# Side chain by side chain: a minibinder against a MarR-type protein

The starting design is a helical minibinder of 75 residues, and its target is an HTH MarR-type domain-containing protein. The binder lays its fourth helix against a helix of the target, while its second helix and a nearby loop meet the start of that helix and the residues leading into it.

Starting design: MSLEERIEELARELRDRYFKGDPDLMEEAADLARKVGGLKSLRKYVALAEGAGSDHEAKRRILKLAVEIQKEADQ

Target: MPAQLSPTEALGLWHRVSTAQVIDDQPDLTLRQTAILLQIYLVPPPHTVRGLAAMLGVTKPVITRALDSLGALGLVDRVRDERDRRNVVIKRTVAGALYLEKFGDLIIDQARKI

The predicted pose of the binder on its target:
């Protein structure tokens, strides 16, 4: 069922969510990094650099740079495909899963206030 | 039953109940438990899950302890 939000309510929600993340000292992810992270955790694997680049309409180096940052934060892992070692598959981590569980709960909590 | 078999049995039960959509995460959490505390850590996961008010909260509690264990193992 689609949500019924006015433009002001939509901006208010995002303001509340963003502010809460800053207060909770969450990692400061770029928009690109956030979109990639959500794709990896919400869409069934496998996840590859090529697939992510196609999804976002950006080049593979842009995806690789974002994955470097997410990997440094422990939010994703990159492993070689055992069947094709030239292929890199992006894996979920316990830290990334926990981050997104908390992020989802935060969004729900803020949405209830609007 | 061996210690490892007991660990695998508990990990499978937790995976099937709380990590059905992402079983590899529970396998990672179990691997972390094997590195630090073994069966004792797995039993902590069980206790946290049993104290939760929902399956969603149980999963979150397990992930939180797994992250704490990972930090301990990395030192």
């Amino acid at each position: 069922m689609p949500a019924q939000l006015s433009p002001t309510e939509a901006l208010g929600l995002w303001h509340r969510v963003s502010t809460a993340q800053v207060i909770d000292d969450q990692p400061d992810l770029t928009l690109r990094q956030t979109a990639i992270l959500l794709q990896i955790y919400l869409v069934p694997p496998p996840h590859t650099v090529r697939g992510l680049a196609a999804m976002l309409g950006v080049t593979k180096p842009v995806i690789t740079r974002a994955l470097d940052s997410l990997g440094a934060l422990g939010l994703v892992d990159r492993v070689r495909d055992e069947r094709d070692r030239r292929n890199v598959v992006i894996k979920r981590t316990v830290a990334g899963a926990l981050y997104l569980e908390k992020f989802g709960d935060l969004i729900i909590d803020q949405a209830r206030k609007i | 039953m061996s210690l490892e078999e007991r660990i695998e049995e508990l990990a499978r039960e937790l995976r099937d109940r709380y990590f059905k959509g992402d079983p590899d995460l529970m396998e990672e959490a179990a691997d972390l438990a094997r590195k630090v505390g073994g069966l004792k850590s797995l039993r902590k996961y069980v206790a946290l899950a049993e104290g939760a008010g929902s399956d969603h909260e149980a999963k979150r509690r397990i992930l939180k302890l797994a992250v704490e264990i990972q930090k301990e193992a990395d030192q």

Binder residues Leu25, Leu63, Ala66 and Val67 cover a hydrophobic patch formed by target Val94, Ala95, Ala97 and Leu98. On one side, binder Asp22 pairs with target Arg92. On the other, binder His56, Lys59 and Arg60 face the target's acidic Glu101 and Asp105.

All structures and outcomes here are computed predictions, so real binding may differ. Each mutant is compared with the working design, the best sequence up to that point.

## 1. What does Glu28→Trp do to the starting design?

Computed binding goes down sharply. In the binder's second helix, Glu28 rests on target Val94 and hydrogen-bonds to its backbone. With tryptophan, the model finds no reliable placement for the binder, perhaps because the broad, rigid ring fits poorly so near the target's main chain. Glu28 stays.

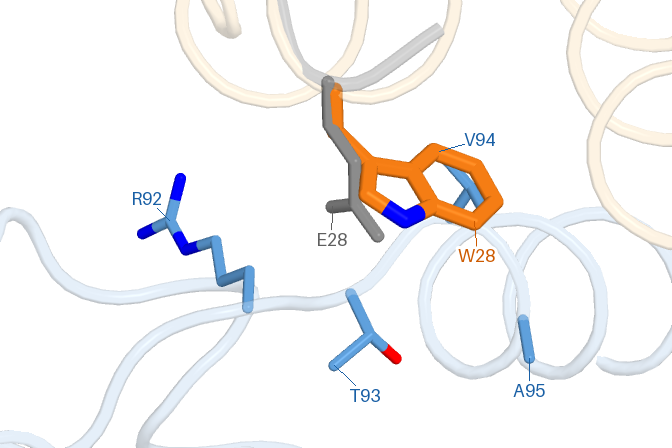
Glu28→Trp laid onto the earlier pose, with the old side chain gray, the new one orange, and target Arg92, Thr93, Val94 and Ala95 blue. The close-ups each come from a single predicted structure, whose polar contacts are dashed; only those that persist from model to model count as bonds in the text.

## 2. How does the binder's loop respond to Gly21→Ile?

The mutant scores far below the working design. Gly21 only grazes target Arg92, so lost contacts hardly explain why the docking becomes uncertain. The loop may need a backbone shape that is easy for glycine and difficult for a β-branched residue.

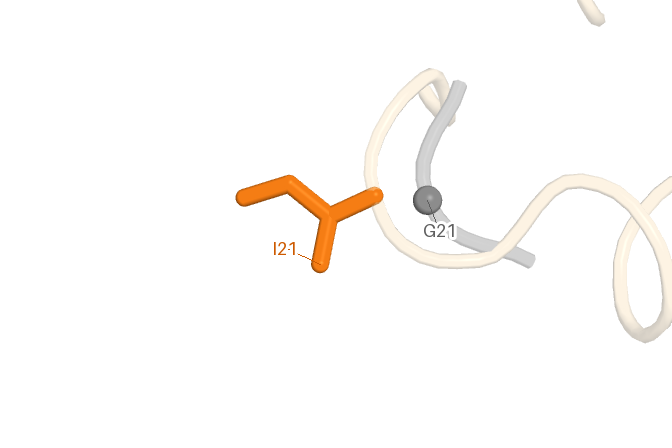
Gly21→Ile, with no target residue near enough to be drawn.

## 3. What follows from Ala66→Tyr?

This substitution is predicted to weaken binding greatly. Ala66, in the fourth helix, sets its methyl group against target Val94, whereas the tyrosine mutant has no convincing bound arrangement. There is probably too little room for an aromatic ring.

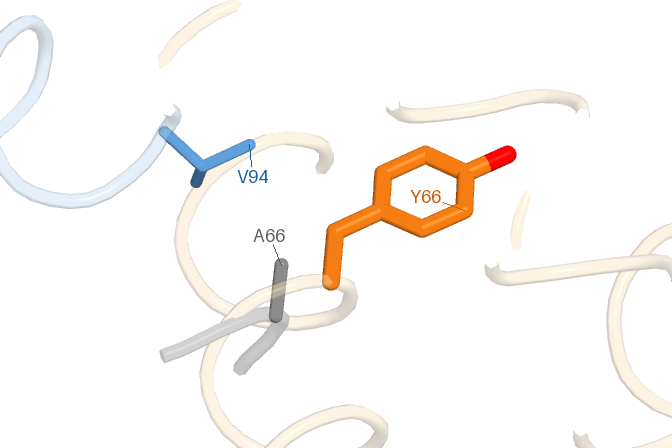
Ala66→Tyr beside target Val94.

## 4. How much does Gln70→Val matter?

Computed binding drops steeply. Gln70, a turn farther along the fourth helix, scarcely reaches target Val94, yet valine leaves the complex poorly defined. So faint a contact offers little explanation, though valine's lower preference for helices may contribute.

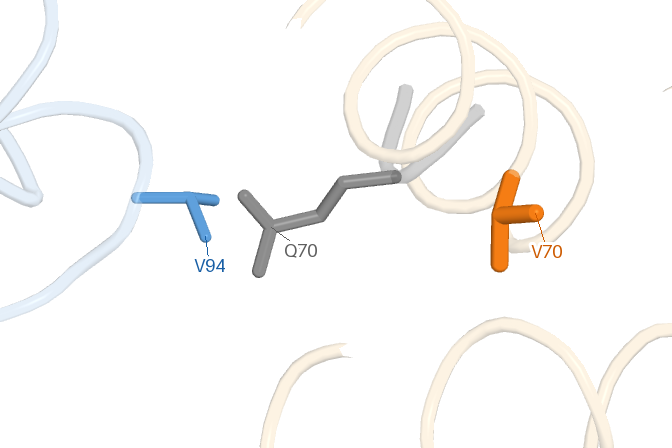
Gln70→Val overlaid on the earlier pose, near target Val94.

## 5. What happens with His56→Lys?

By the model, the mutant is much less likely to bind. His56, in the fourth helix, hydrogen-bonds to both target Glu101 and Asp105. Lysine offers these acids a positive charge but yields no dependable complex, suggesting that the geometry of the histidine ring matters more than charge alone.

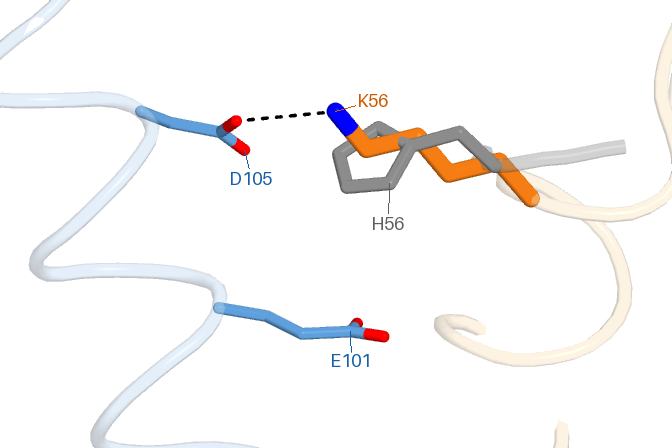
His56→Lys facing target Glu101 and Asp105.

## 6. How does Leu25→Val fare?

It scores far below the working design. From the second helix, Leu25 touches target Arg92, Thr93, Val94 and Ala97, and with valine the model cannot settle on a pose. As this design sits, it may depend on leucine's longer reach.

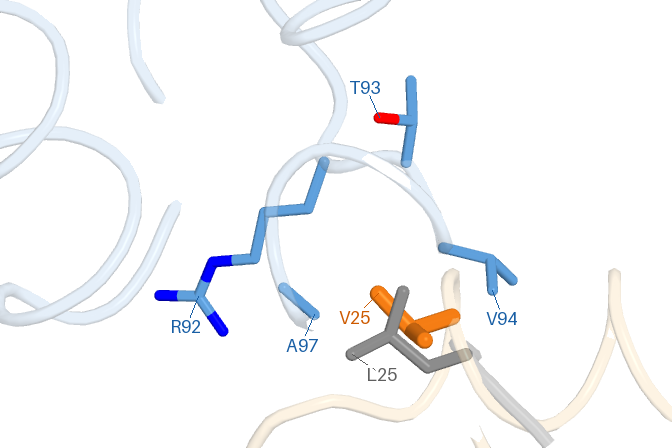
Leu25→Val among target Arg92, Thr93, Val94 and Ala97.

## 7. What is the effect of Lys59→Val?

Predicted binding is much weaker. Lys59 extends from the fourth helix to form a salt bridge with target Glu101. Valine has neither the length nor the charge for that pairing, which plausibly explains why the binder's position becomes uncertain.

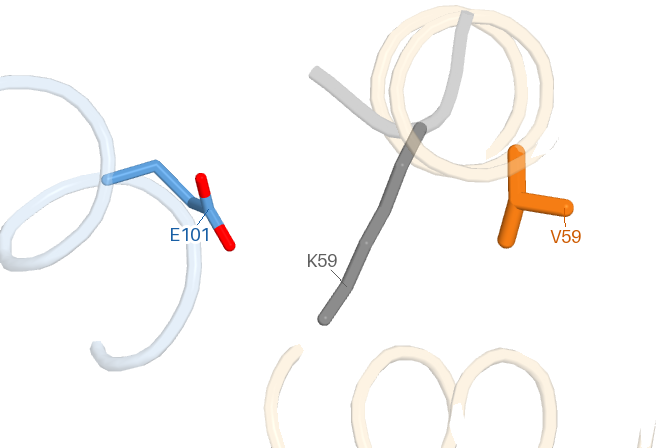
Lys59→Val placed on the earlier pose, opposite target Glu101.

## 8. What comes of reversing a charge with Glu28→Arg?

Computed binding is about unchanged. Glutamate's contacts with target Val94 give way to a salt bridge with target Asp77 and a hydrogen bond to the backbone of target Arg92. Elsewhere, binder Lys64 leaves target Leu98. Flexible arginine finds new partners, but gains and losses seem to cancel, and Glu28 is retained.

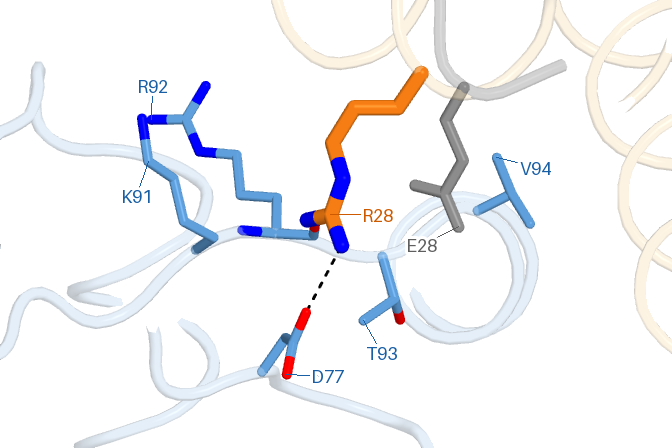
Glu28→Arg with target Asp77, Arg92, Val94 and their neighbours.

## 9. Where does Asp22→Gln leave the design?

Computed binding goes up. This loop position gives up its packing and salt bridge with target Arg92, and glutamine instead hydrogen-bonds to the backbone of target Tyr41. Binder Asp24 now pairs with that arginine, and binder Leu32 meets target Val94, while binder Leu25 loses touch with target Thr93 and Val94.

The benefit probably comes from adding a backbone contact while a neighbour takes over the salt bridge. Gln22 enters the working design.

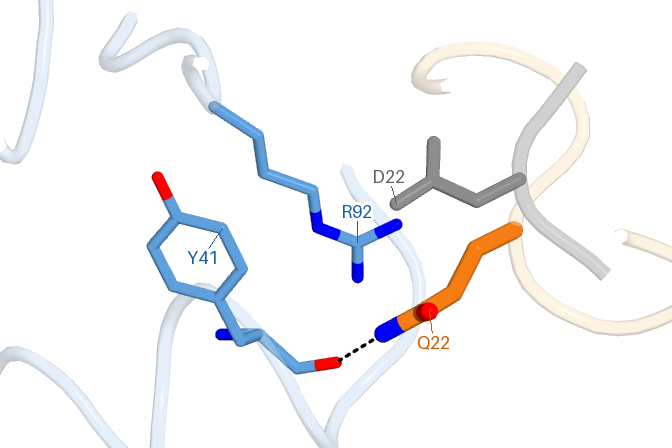
Asp22→Gln near target Tyr41 and Arg92.

## 10. What does Gln22→Ile do at the same site?

It is predicted to weaken binding severely. Isoleucine's side chain cannot hydrogen-bond to the backbone of target Tyr41, and no trustworthy complex emerges. Since aspartate and glutamine both found polar partners, this site appears to suit a polar group.

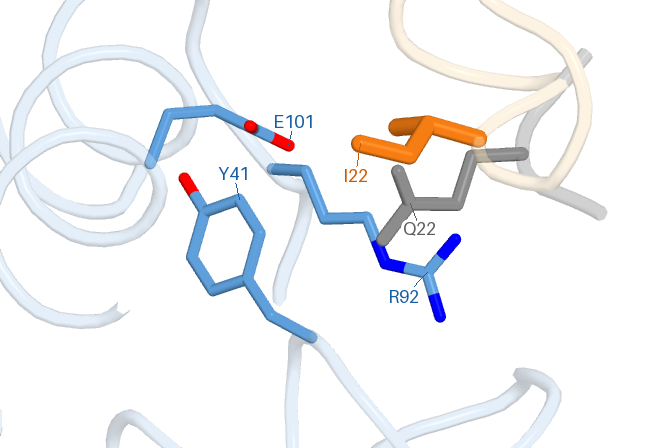
Gln22→Ile with target Tyr41, Arg92 and Glu101.

## 11. How does Arg60→Lys compare?

The mutant scores above the working design. Lysine preserves the salt bridge from the fourth helix to target Asp105 and also lies against target Glu101. Its slimmer tip may fit between the two acids more easily than arginine's flat guanidinium group. Lys60 is carried forward with Gln22.

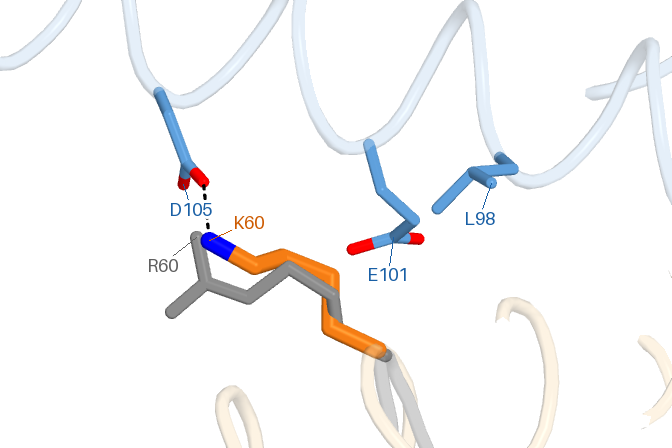
Arg60→Lys alongside target Leu98, Glu101 and Asp105.

## 12. What happens with Ala66→Met?

Computed binding falls a long way. Alanine's close contact with target Val94 gives way to an unresolved docking. Flexible methionine fares as rigid tyrosine did, which points to size as the likely limit here.

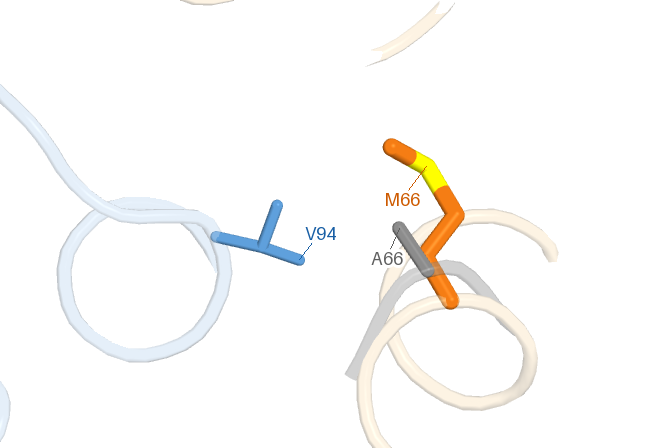
Ala66→Met next to target Val94.

## 13. How does the interface take Leu25→Gln?

The model makes binding far less likely. Leu25 now lies against target Arg92 and Ala97, and the glutamine mutant cannot be placed with any certainty. An amide tucked against this surface would probably give up water without finding good hydrogen-bond partners.

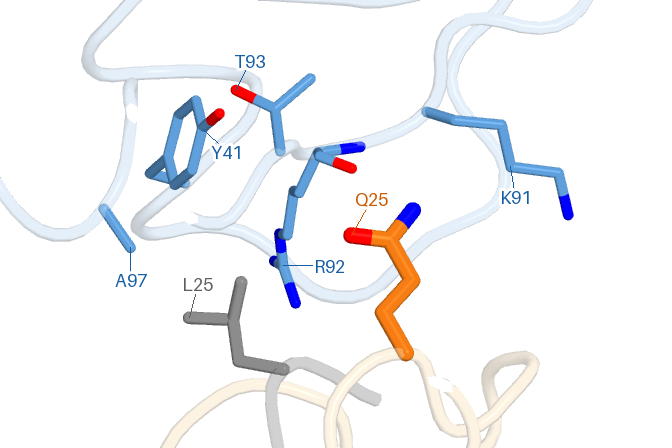
Leu25→Gln superposed on the earlier pose, near target Tyr41, Arg92 and Ala97.

## 14. What does Lys60→Tyr change?

Computed binding goes down. Tyrosine settles against target Leu98 and Lys102, replacing lysine's contacts with target Glu101 and Asp105. The new packing apparently does not repay the loss of the salt bridge that both lysine and arginine make. Lys60 stays.

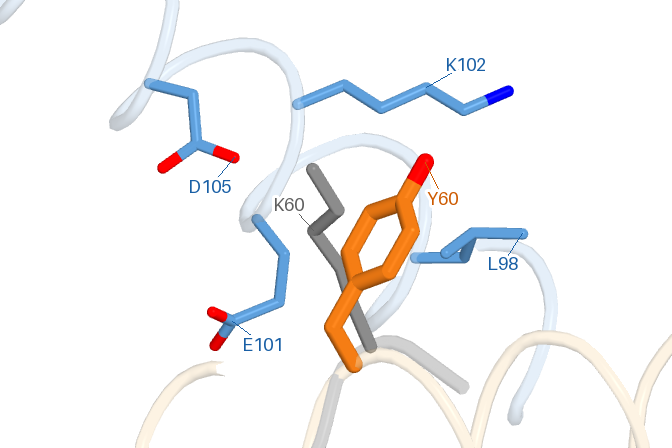
Lys60→Tyr with target Leu98, Glu101, Lys102 and Asp105.

## 15. What is the result of Leu63→Tyr?

The mutant scores far below the working design. Leu63 sits at the centre of the interface, touching target Val94, Ala97 and Leu98, and with tyrosine no clear binding mode remains. A larger ring with a polar tip probably disrupts this close aliphatic fit.

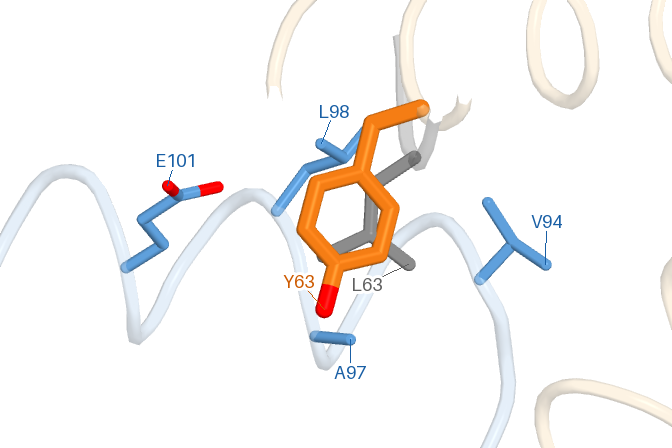
Leu63→Tyr against target Val94, Ala97, Leu98 and Glu101.

## 16. How does Leu32→Lys play out?

It is predicted to weaken binding greatly. Like leucine, lysine reaches target Val94 from the second helix, but binder Val67 loses contact with target Leu98. That loss need not be the cause, since placing a charge against a hydrophobic patch may be costly in itself.

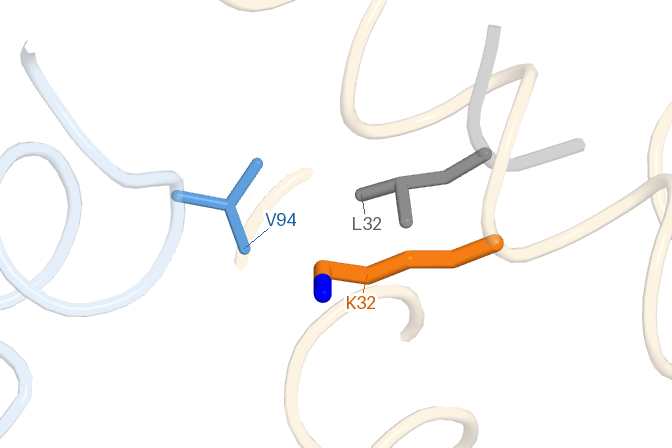
Leu32→Lys beside target Val94.

## 17. And what about Leu32→Ile?

The mutant scores about level with the working design. Isoleucine maintains the contact with target Val94, although binder Asp24 no longer packs against target Arg92. Hydrophobic character seems to matter more here than exact branching. Leu32 is kept.

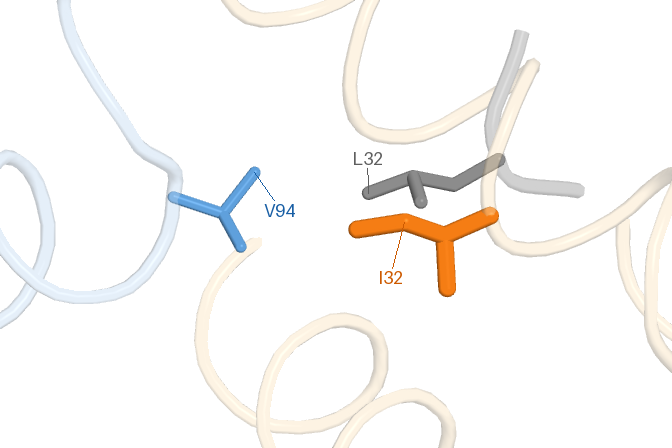
Leu32→Ile beside target Val94.

## 18. What does His56→Ser do?

Computed binding goes down sharply. Histidine hydrogen-bonds to target Glu101 and Asp105, whereas serine only brushes the glutamate. Serine is presumably too short, and together with the lysine mutant this suggests that both reach and shape count.

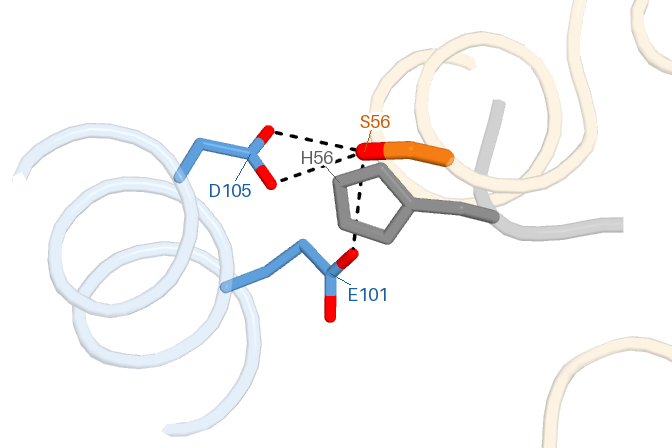
His56→Ser opposite target Glu101 and Asp105.

## 19. How does Leu25→Val fare alongside Gln22 and Lys60?

This time it is predicted to strengthen binding greatly, and Val25 joins the working design. Valine keeps leucine's contacts with target Arg92 and Ala97, while binder Val67 leaves target Leu98, so the contacts alone do not explain the gain.

The same substitution scored far below the starting design, where Leu25 also touched target Thr93 and Val94. Those contacts disappeared with Asp22→Gln, and the rearranged site may favor a shorter side chain. Because Lys60 is also present, the reversal cannot be assigned to Gln22 alone.

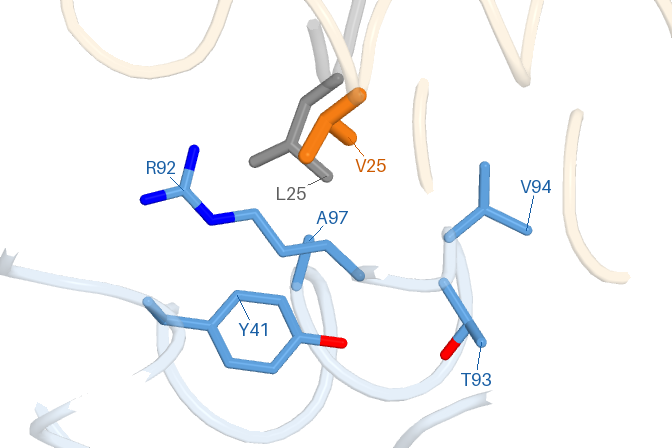
Leu25→Val with target Tyr41, Arg92, Thr93, Val94 and Ala97.

## What does this target want from a binder?

The best design combines Asp22→Gln, Leu25→Val and Arg60→Lys. It scores far above the start, and its interface is predicted with confidence.

Final design: MSLEERIEELARELRDRYFKGQPDVMEEAADLARKVGGLKSLRKYVALAEGAGSDHEAKKRILKLAVEIQKEADQ

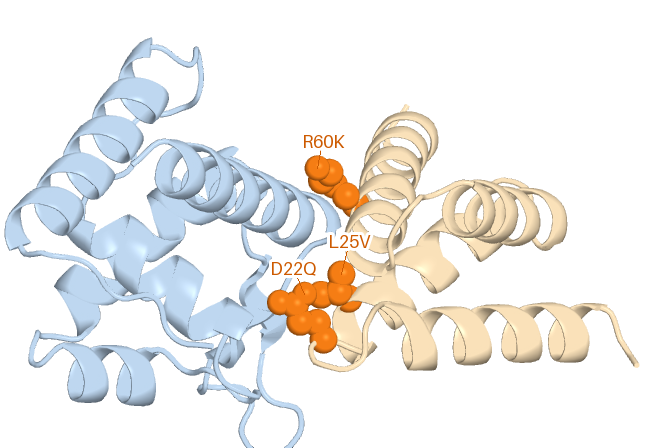
The final complex, with the target pale blue, the binder pale orange and the side chains that differ from the start as orange spheres.

The predictions favor a close aliphatic cover over the target's patch around Val94, Ala97 and Leu98. On the binder, that means leucine at 63, a small alanine at 66, leucine or isoleucine at 32, and valine at 25 once Gln22 and Lys60 are present. Binder Lys64 and Val67 also touch the patch but were not varied.

At the target's Glu101 and Asp105, the model prefers binder His56 for hydrogen bonds and Lys59 and Lys60 for salt bridges. At the other edge, it favors binder Gln22 reaching the backbone of target Tyr41 while binder Asp24 pairs with target Arg92. Binder position 28 accepts a flexible charged residue, either glutamate or arginine.

The predictions argue against added bulk at binder positions 63 and 66, tryptophan at 28, polar or charged groups at 25 and 32, isoleucine at 22, and removing the charge at 59 or 60. They also disfavor β-branched replacements for binder Gly21 and Gln70, even though these residues hardly touch the target.